Biochemist: The target is the energy transducer TonB from Xanthocytophaga flavus: MPEFPGGVQAMHSFFKKNLQWPSNKTDIGGVVFVNFLIKPDGSIVEPGIAKGLTPDFDAEAIRVIKLMPNWIYPENPDETQLQGMRCSLPIRFSQK

The starting antibody Fv, with VH and VL each numbered sequentially, is: VH: QVQLKESGPGLVQPSQTLSLTCTVSGFSLTNYDVNWVRQATGRGLEWMGGVTSKGSTYYNSALKSRLTITRDTSKSQVFLKMHSLQSEDTATYYCARIIPMYSTPNGRIDAWGQGTTVTVSS VL: DIQMTQSPASLSASLGETVTIECRASEDLDEYVAWYQQKPGKSPQLLIYNGVLLHTGVPSRFSGSGSGTQYSLKINSLQSEDVASYFCQHYDNGVVTFGGGTKLELK

A model of the two together, with the target as the first chain:
């Protein structure tokens, strides 16, 4: 299975650093569920909304997904991994 | 086609060792986690343990003193050994495939074997 | 270790009713909850993952919700094929935790 470079802590740091609160005035956060395809070279394509929150939060989630570094496949990928792997992630928007 | 099939003895005696085999097809053990889950009649699901795609093993703390999970990736088989069987170990034993996402706790079981019933009798 | 408590342990409902099954965790699961349906005599099957996402082929009358330590599975317009036991689940780094299960029966 492909992994974010540096693992879960690196991925959390990446989102903490790059997620921005949308410029609307709402204080209500929530979770946007995104999906994307991880190609065999680790590049991220086909970013989409699996379950949205609002257009502004959804757009920000997509923006940050597009900023992700290439993910890392194991050295001996199987036939399924050579086709690319679809991933879903919850993207949490909170004031903290 | 992804398939998992459990095999082993259906009847064992108390204090003996249970040996079960999960034979998988349609995927490589080096890319998915395989876990053992058991269920006594009329009871819930009890996770027993598993082996990750990278070969690490994890066990239910209540069972770990008597449970060993191993695999042979070239034969597409995962093995369960559990010693010191007692009547409360009577259950249906399942093997199951987890889609792990090591960067997130997004692991879920997307394929189950049909299960094998093990009865521990005197 | 994470503890997951389901409620109710059993329930009876009529065809066409809406039912809700609850799962409470001992710590924040960050929406990483899966739900399984187990029909009598069969292996469990995945219904919901990431707390809210339907697995392929699952009817839209099933829905998941929740955050933090509280998660719910809802079945709208109950049908006879929904007679089953339902389990919530969390996965963290090789370790699987199941809720105690909820047995759903028709009245």
């Amino acid at each position: 299975m492909p992994e974010f470079p540096g693992g879960v802590q690196a991925m959390h740091s990446f989102f903490k650093k790059n997620l921005q609160w949308p410029s609307n005035k709402t204080d209500i956060g929530g979770v946007v569920f995104v999906n994307f395809l991880i190609k065999p070279d680790g590049s991220i394509v086909e970013p989409g909304i699996a379950k949205g929150l609002t257009p502004d939060f959804d757009a920000e989630a997509i923006r940050v997904i597009k900023l992700m570094p290439n993910w890392i496949y194991p050295e001996n990928p199987d036939e399924t991994q050579l086709q690319g792997m679809r991933c879903s992630l919850p993207i949490r928007f909170s004031q903290k | 086609q992804v398939q998992l099939k459990e095999s082993g003895p259906g009847l064992v005696q108390p204090s003996q060792t249970l040996s079960l085999t999960c034979t998988v097809s349609g995927f490589s053990l080096t890319n998915y986690d395989v876990n053992w889950v058991r269920q006594a009649t009329g009871r819930g699901l009890e996770w027993m343990g598993g082996v990750t795609s990278k070969g690490s093993t994890y066990y239910n703390s209540a069972l770990k003193s008597r449970l060993t999970i191993t695999r042979d990736t070239s034969k597409s088989q995962v093995f369960l050994k559990m010693h010191s069987l007692q009547s409360e170990d009577t259950a249906t034993y399942y093997c199951a495939r987890i889609i792990p996402m090591y960067s997130t706790p997004n692991g879920r079981i997307d394929a189950w074997g049909q299960g094998t019933t093990v009865t521990v009798s005197s | 270790d994470i503890q997951m408590t389901q409620s109710p342990a059993s329930l009876s409902a009529s065809l066409g009713e809406t039912v809700t099954i609850e799962c409470r965790a001992s710590e924040d699961l960050d929406e990483y909850v899966a739900w399984y349906q187990q029909k009598p005599g069969k292996s469990p099957q995945l219904l919901i993952y990431n707390g809210v996402l339907l697995h392929t082929g699952v009817p839209s009358r099933f829905s998941g919700s929740g955050s933090g330590t509280q998660y719910s599975l809802k079945i709208n317009s109950l049908q006879s094929e929904d007679v089953a036991s339902y389990f919530c689940q969390h996965y963290d780094n090789g370790v699987v935790t199941f809720g105690g299960g909820t047995k759903l029966e028709l009245k």

Structural biologist: The structures and binding changes here come from a computational model judging predicted interfaces, not from measurement.

Biochemist: The first mutant pairs VH S53Y with VL D30Y. VH S53, in CDR-H2, has no stable contact, while VL D30, in CDR-L1, forms a salt bridge with target R92. Would these swaps make the binder better?

Structural biologist: Probably, yes, so this becomes the running best. VH Y53 rests against target M1 and hydrogen-bonds to target E3, and VL Y30 lies against target H12 and R92. The added aromatic surface may outweigh the lost salt bridge, though neither swap can be credited alone.

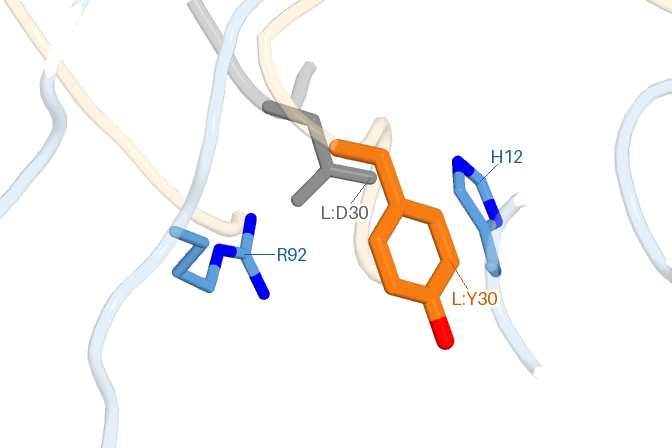
VL D30Y beside target H12 and R92, with the old side chain gray, the new one orange and target residues blue. Only one of the repeated predictions is pictured each time, with dashes for its possible hydrogen bonds; some don't hold up in repeat predictions, and the text doesn't count them.

Biochemist: Next come VH Y32G and VH Y53T. VH Y32, in CDR-H1, grazes target M1, D78, Q81 and M85, and VH Y53 has those new contacts. How would binding shift?

Structural biologist: It would likely weaken. Neither replacement keeps a stable contact, and VH N31 stops leaning on target Q81. The smaller residues presumably cannot span the gap.

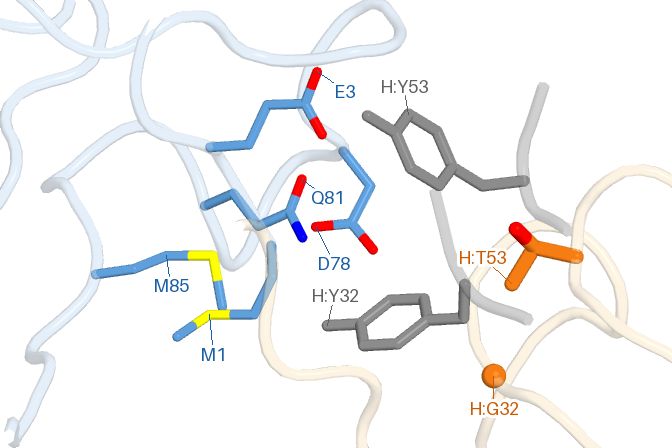
VH Y53T and VH Y32G with target M1, E3, D78, Q81 and M85.

Biochemist: In the running best, neither VH Y102 in CDR-H3 nor VL D92 in CDR-L3 touches the target consistently. Would you expect VH Y102G with VL D92Y to help engagement?

Structural biologist: Yes, it should help, and both are carried forward. VL Y92 meets target V8, and VH G102 brushes target P2, E3, W71 and C87. VL Y32 gains contact with target H12, while VL Y30 eases off target R92. Glycine may let the loop settle closer, and tyrosine plausibly suits a valine better than aspartate does.

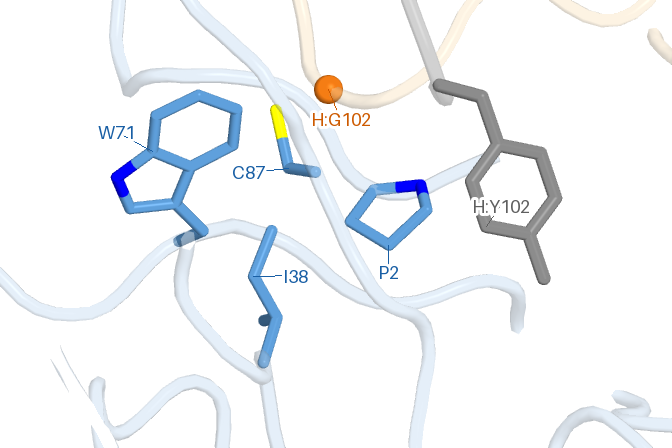
VH Y102G near target P2, I38, W71 and C87, with the old binder overlaid on the new pose.

Biochemist: VH Y32 now skims target D78 and Q81, and VH P100, in CDR-H3, sits against target M1. Would VH Y32T with VH P100F be an improvement?

Structural biologist: Probably not; it looks worse. VH F100 still meets target M1, but VH T32 has no lasting contact. VH N31 trades hydrogen bonds to target N76 and Q81 for one to D78, and VL Y32 loosens on target H12. Losing the tyrosine or the rigid proline may unsettle the loops.

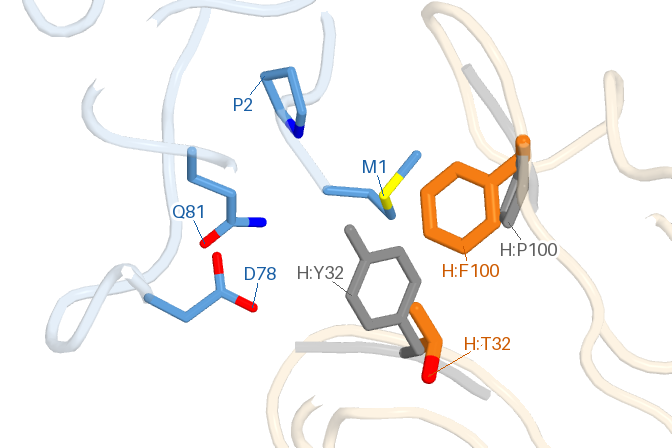
VH P100F and VH Y32T with target M1, P2, D78 and Q81.

Biochemist: What happens to binding with VH Y32R and VL Y32F? The VH tyrosine lightly touches target D78 and Q81. The VL one, in CDR-L1, hydrogen-bonds to target H12 and lies against H12 and P90.

Structural biologist: It would likely weaken sharply. VH R32 only grazes its surroundings. VL F32 keeps target P90 but loses H12, and a new contact between VH Y53 and target P74 does not compensate. The missing VL hydroxyl is a plausible cause, although it is not isolated.

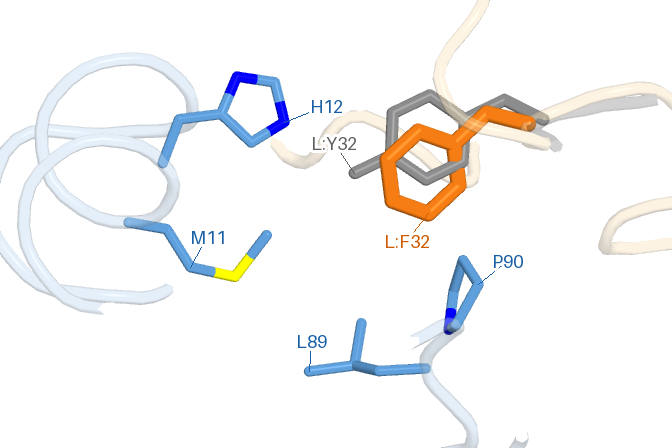
VL Y32F with target M11, H12, L89 and P90.

Biochemist: Now take VH K54R, VH S103F and VH R108D. VH K54 forms a salt bridge with target E3, VH S103 touches target G7, and VH R108 has no stable contact. Should these help the binder engage?

Structural biologist: Yes, they are predicted to, giving a new running best. VH R54 keeps the bridge and VH D108 stays out of contact. VH F103 nestles among target M1, P2, I38 and C87. Backbone hydrogen bonds appear from VH N31 to target M1 and from VH T104 to target R86, and VH Y32 settles against target D78, though VH P105 leaves target V8. Filling a hydrophobic pocket is the likeliest explanation, but three swaps share the result.

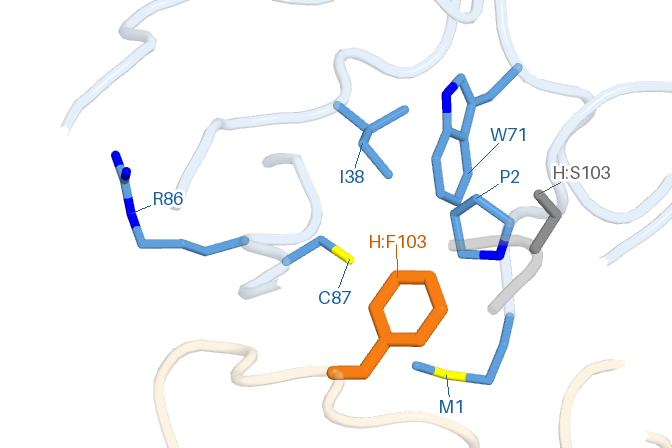
VH S103F with target M1, P2, I38, W71, R86 and C87, with the old binder overlaid on the new pose.

Biochemist: VH Y53 now hydrogen-bonds to target E3 and contacts E3 and P74. VL Y30 skims target P90 and R92. VL E31 lies against target V31, F33 and P90 and pairs with R92. Would VH Y53S, VL Y30E and VL E31G make a better binder?

Structural biologist: Probably not; it looks far worse. VL E30 hydrogen-bonds to target H12, but VH S53 loses its hold, VL G31 only brushes target P90, and VH N31 drops a hydrogen bond to target Q81. Stripping contacts from both chains, including a salt bridge, probably costs more than one new bond repays.

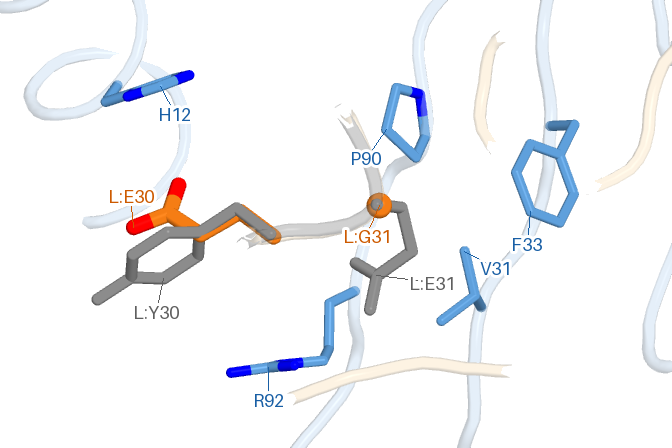
VL E31G and VL Y30E with target H12, V31, F33, P90 and R92.

Biochemist: How would binding respond to VH I99L and VH N106T? Neither of these CDR-H3 residues has a stable target contact.

Structural biologist: It would probably not shift, so the running best stands. The replacements make no stable contact either, which may be why these modest swaps are tolerated.

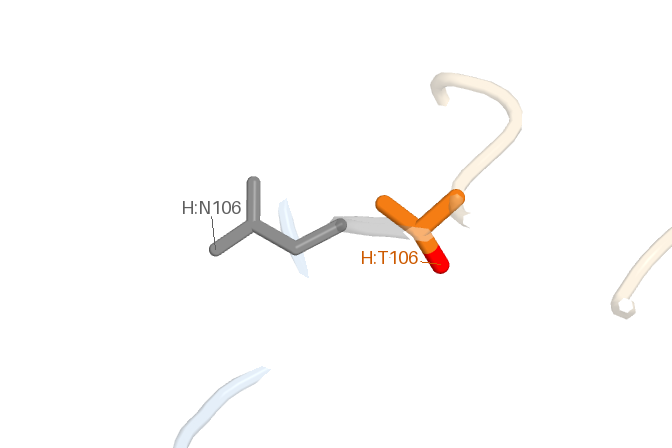
VH N106T, with no target residue close enough to draw.

Biochemist: VH G102 makes a backbone hydrogen bond with target S88, VH F103 fills its pocket, and VH T104 hydrogen-bonds to target R86 and S88. Would you expect VH G102F, F103S and T104P to help?

Structural biologist: No, predicted engagement seems unaffected, and the swaps are not kept. VH F102 now meets target M1, P2, W71 and C87. VH S103 takes over the backbone bond to target R86, VH M101 takes the one to target S88, and VH P104 touches target T80 and M85. The loop appears to slip by one residue, preserving a ring in the pocket and the backbone pairing.

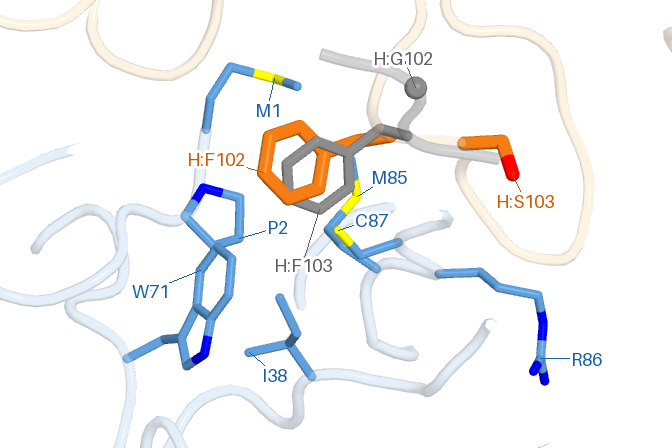
VH F103S and VH G102F with target M1, P2, I38, W71, M85, R86 and C87, with the old binder overlaid on the new pose.

Biochemist: VH N31 hydrogen-bonds to target M1, N76 and Q81, VL E31 pairs with target R92, and VL Y92 touches target V8. Would VH N31D, VL E31N and VL Y92I improve things?

Structural biologist: Probably not; it looks much worse. The model finds no reliable placement for the binder, so there are no new contacts to interpret. An acid near target D78 and removal of the charge facing target R92 are both suspects.

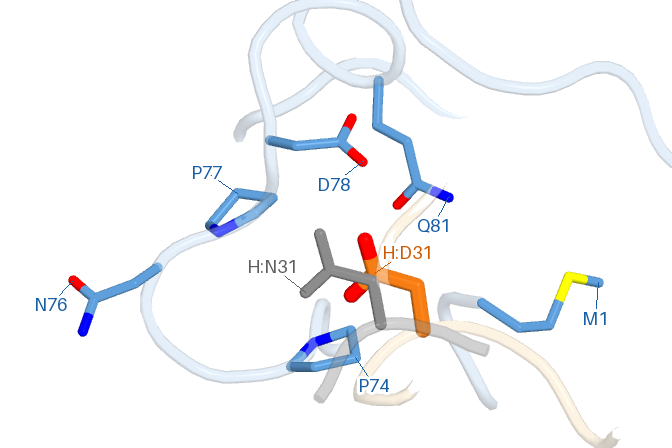
VH N31D with target M1, P74, N76, P77, D78 and Q81.

Biochemist: VH Y32 now contacts target M1, D78 and Q81, hydrogen-bonding to D78. VL N50, in CDR-L2, touches target F33 and hydrogen-bonds to the backbone of target S88. Where would VH Y32R with VL N50D take binding?

Structural biologist: It would likely weaken. VH R32 keeps target M1 and forms a salt bridge with D78, but loses Q81. VL D50 keeps target F33 without the hydrogen bond, perhaps because aspartate cannot donate one. VH N31 also loses a bond to target Q81, and VH F103 slips from target I38. The new charge pair apparently cannot offset all that.

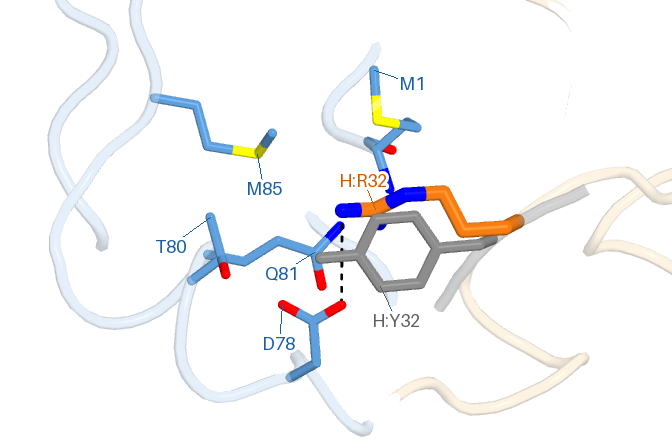
VH Y32R with target M1, D78, T80, Q81 and M85.

Biochemist: Consider VH N31D, VH F103Y and VL V52A. VH N31 has its hydrogen-bond network, VH F103 its pocket, and VL V52 sits against target F33 and K51. Would these help engagement?

Structural biologist: No, they should hinder it greatly. VH D31 puts a negative charge beside target D78, and VH Y32 loses that aspartate. VH Y103 meets target W71 instead of the earlier pocket residues, and VL A52 keeps only target F33. Charge repulsion and a hydroxyl unsuited to a greasy pocket could both contribute.

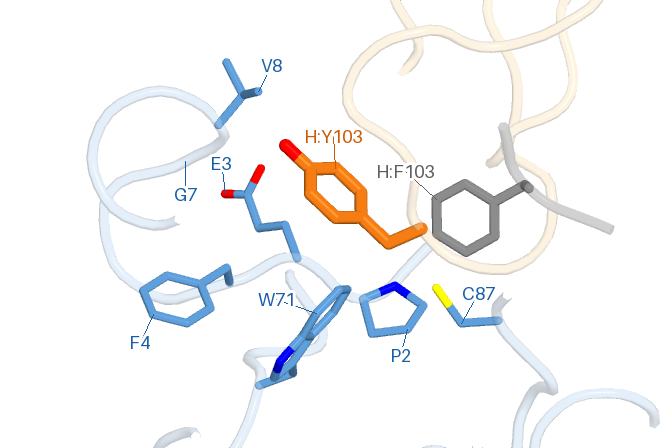
VH F103Y with target P2, E3, F4, G7, V8, W71 and C87, with the old binder overlaid on the new pose.

Biochemist: Would VH Y32L, VL Y30F and VL Y32M make the binder better? VH Y32 holds target M1, D78 and Q81, VL Y30 skims target P90 and R92, and VL Y32 holds target H12 and P90.

Structural biologist: Probably not; it looks far worse. VL F30 reaches target H12, but VH L32 has no stable contact and VL M32 merely brushes target V8 and H12. Hydrophobic bulk seems a poor substitute at either position 32, where tyrosine supplies both a ring and a hydrogen bond.

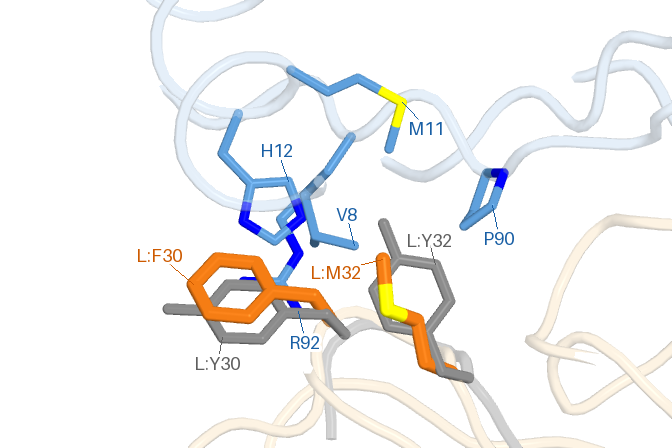
VL Y32M and VL Y30F with target V8, M11, H12, P90 and R92.

Biochemist: How would binding shift with VL Y30Q, Y32N and N93R? The two tyrosines sit as before, and VL N93, in CDR-L3, grazes target Q9.

Structural biologist: It would likely weaken. VL Q30 stays peripheral, VL N32 and R93 find no lasting partner, and VL Y92 leaves target V8. Asparagine can hydrogen-bond, but is probably too short to replace VL Y32.

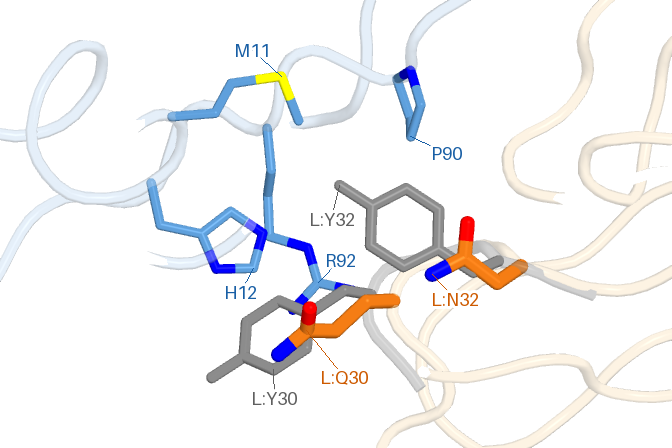
VL Y32N and VL Y30Q with target M11, H12, P90 and R92.

Biochemist: VH Y53 engages target E3 and P74, and VL V52 touches target F33 and K51. Would you expect VH Y53V with VL V52M to help?

Structural biologist: No, it should hinder engagement. VH V53 only skims target M1. VL M52 keeps both partners, but VL E31 loses target F33 and VL L53 loses target A50. Valine likely lacks the tyrosine's reach, and methionine may crowd its neighbors.

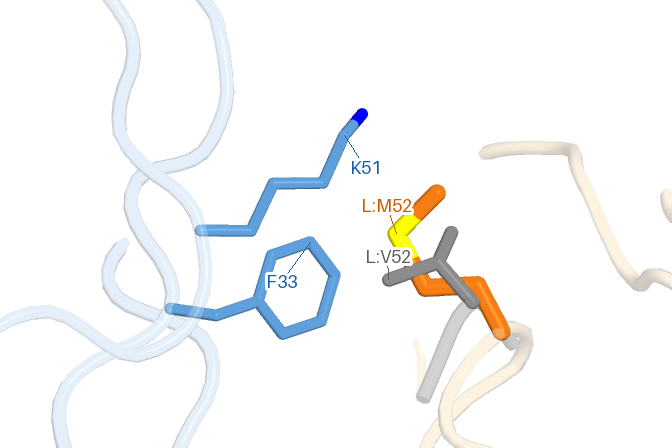
VL V52M with target F33 and K51.

Biochemist: Would VL Y32R with VL Y92E give a better binder? The first tyrosine holds target H12 and P90, and the second touches target V8.

Structural biologist: Probably not; it looks worse. VL R32 still hydrogen-bonds to target H12 and VL E92 still meets target V8, but the close fit against target H12 and P90 goes, as does VL E31's contact with target F33. A hydrogen bond without the ring seems insufficient.

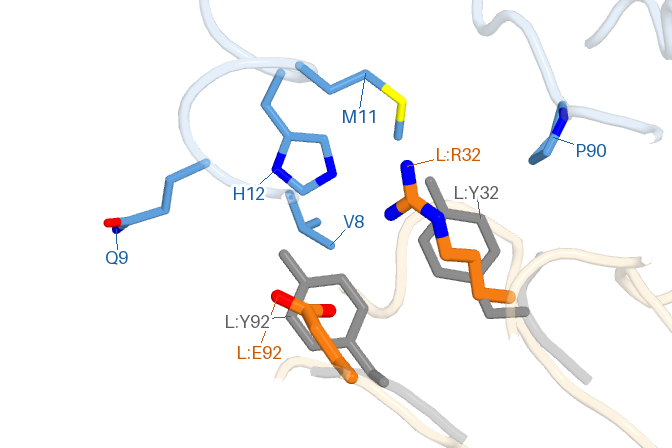
VL Y32R and VL Y92E with target V8, Q9, M11, H12 and P90.

Biochemist: VL N50 contacts target F33 and S88, VL L53 rests on target A50, and VL N93 grazes target Q9. What would VL N50Q, L53N and N93L do to binding?

Structural biologist: It would likely weaken a great deal. The predicted arrangement is too uncertain for contacts to explain this. Disturbing CDR-L2's fit against the target's strands is one possibility.

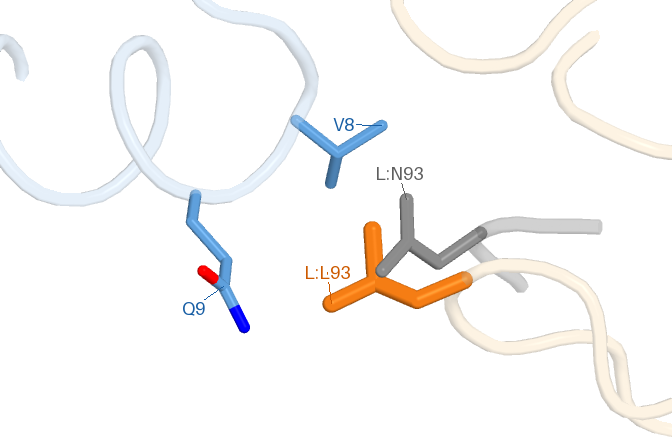
VL N93L near target V8 and Q9, with the mutant overlaid on the earlier design's pose.

Biochemist: Would you expect VH F103G, VL Y49W and VL N93F to help? VH F103 occupies its pocket, framework residue VL Y49 brushes target S88, and VL N93 brushes target Q9.

Structural biologist: No, they should hinder engagement badly. VL W49 leans on target S88 and VH T104 gains target M11, but VL F93 has no stable contact and VH G103 only grazes target W71, C87 and L89. VH N31 and Y32 lose contacts too. Vacating the pocket, with no neighboring ring to take over, probably loosens the VH side.

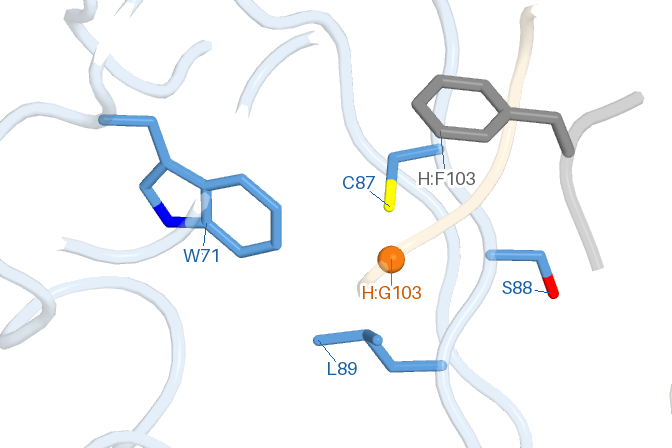
VH F103G with target W71, C87, S88 and L89, with the old binder overlaid on the new pose.

Biochemist: Which design is best overall?

Structural biologist: The one carrying VH S53Y, K54R, Y102G, S103F and R108D with VL D30Y and D92Y. It is predicted to bind far better than the start, with a confidently modelled interface. Its sequence is: VH: QVQLKESGPGLVQPSQTLSLTCTVSGFSLTNYDVNWVRQATGRGLEWMGGVTYRGSTYYNSALKSRLTITRDTSKSQVFLKMHSLQSEDTATYYCARIIPMGFTPNGDIDAWGQGTTVTVSS VL: DIQMTQSPASLSASLGETVTIECRASEDLYEYVAWYQQKPGKSPQLLIYNGVLLHTGVPSRFSGSGSGTQYSLKINSLQSEDVASYFCQHYYNGVVTFGGGTKLELK

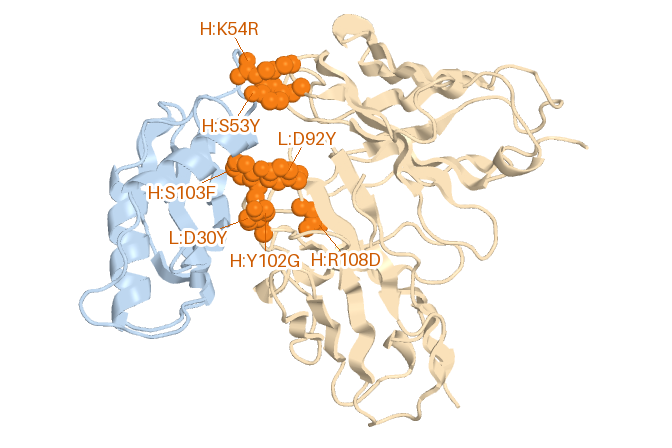
The final complex, with the target pale blue, the binder pale orange and side chains that differ from the start as orange spheres.

Biochemist: What does this target want from a binder?

Structural biologist: The swaps came in groups, so individual roles are inferences. The predictions favor a phenylalanine at VH 103, or at 102 in a shifted loop, in the pocket around target M1, P2 and C87, with CDR-H3 backbone bonds to target R86 and S88. They favor neutral asparagine at VH 31 for target N76 and Q81, tyrosine at VH 32 for target D78, and tyrosine at VH 53 beside a positive VH 54 for target E3.

On VL, they favor acids at 28 and 31 facing target R92, tyrosine at 32 against target H12 and P90, and tyrosine at 92 by target V8. Asparagine at VL 50 and compact hydrophobic residues at VL 52 and 53 suit target F33, A50 and K51.

They disfavor an acid at VH 31 beside target D78, an empty pocket or a hydroxyl on the ring that fills it, and replacing VH Y32, VH Y53 or VL Y32 with side chains that offer only a ring, only a polar group or only bulk.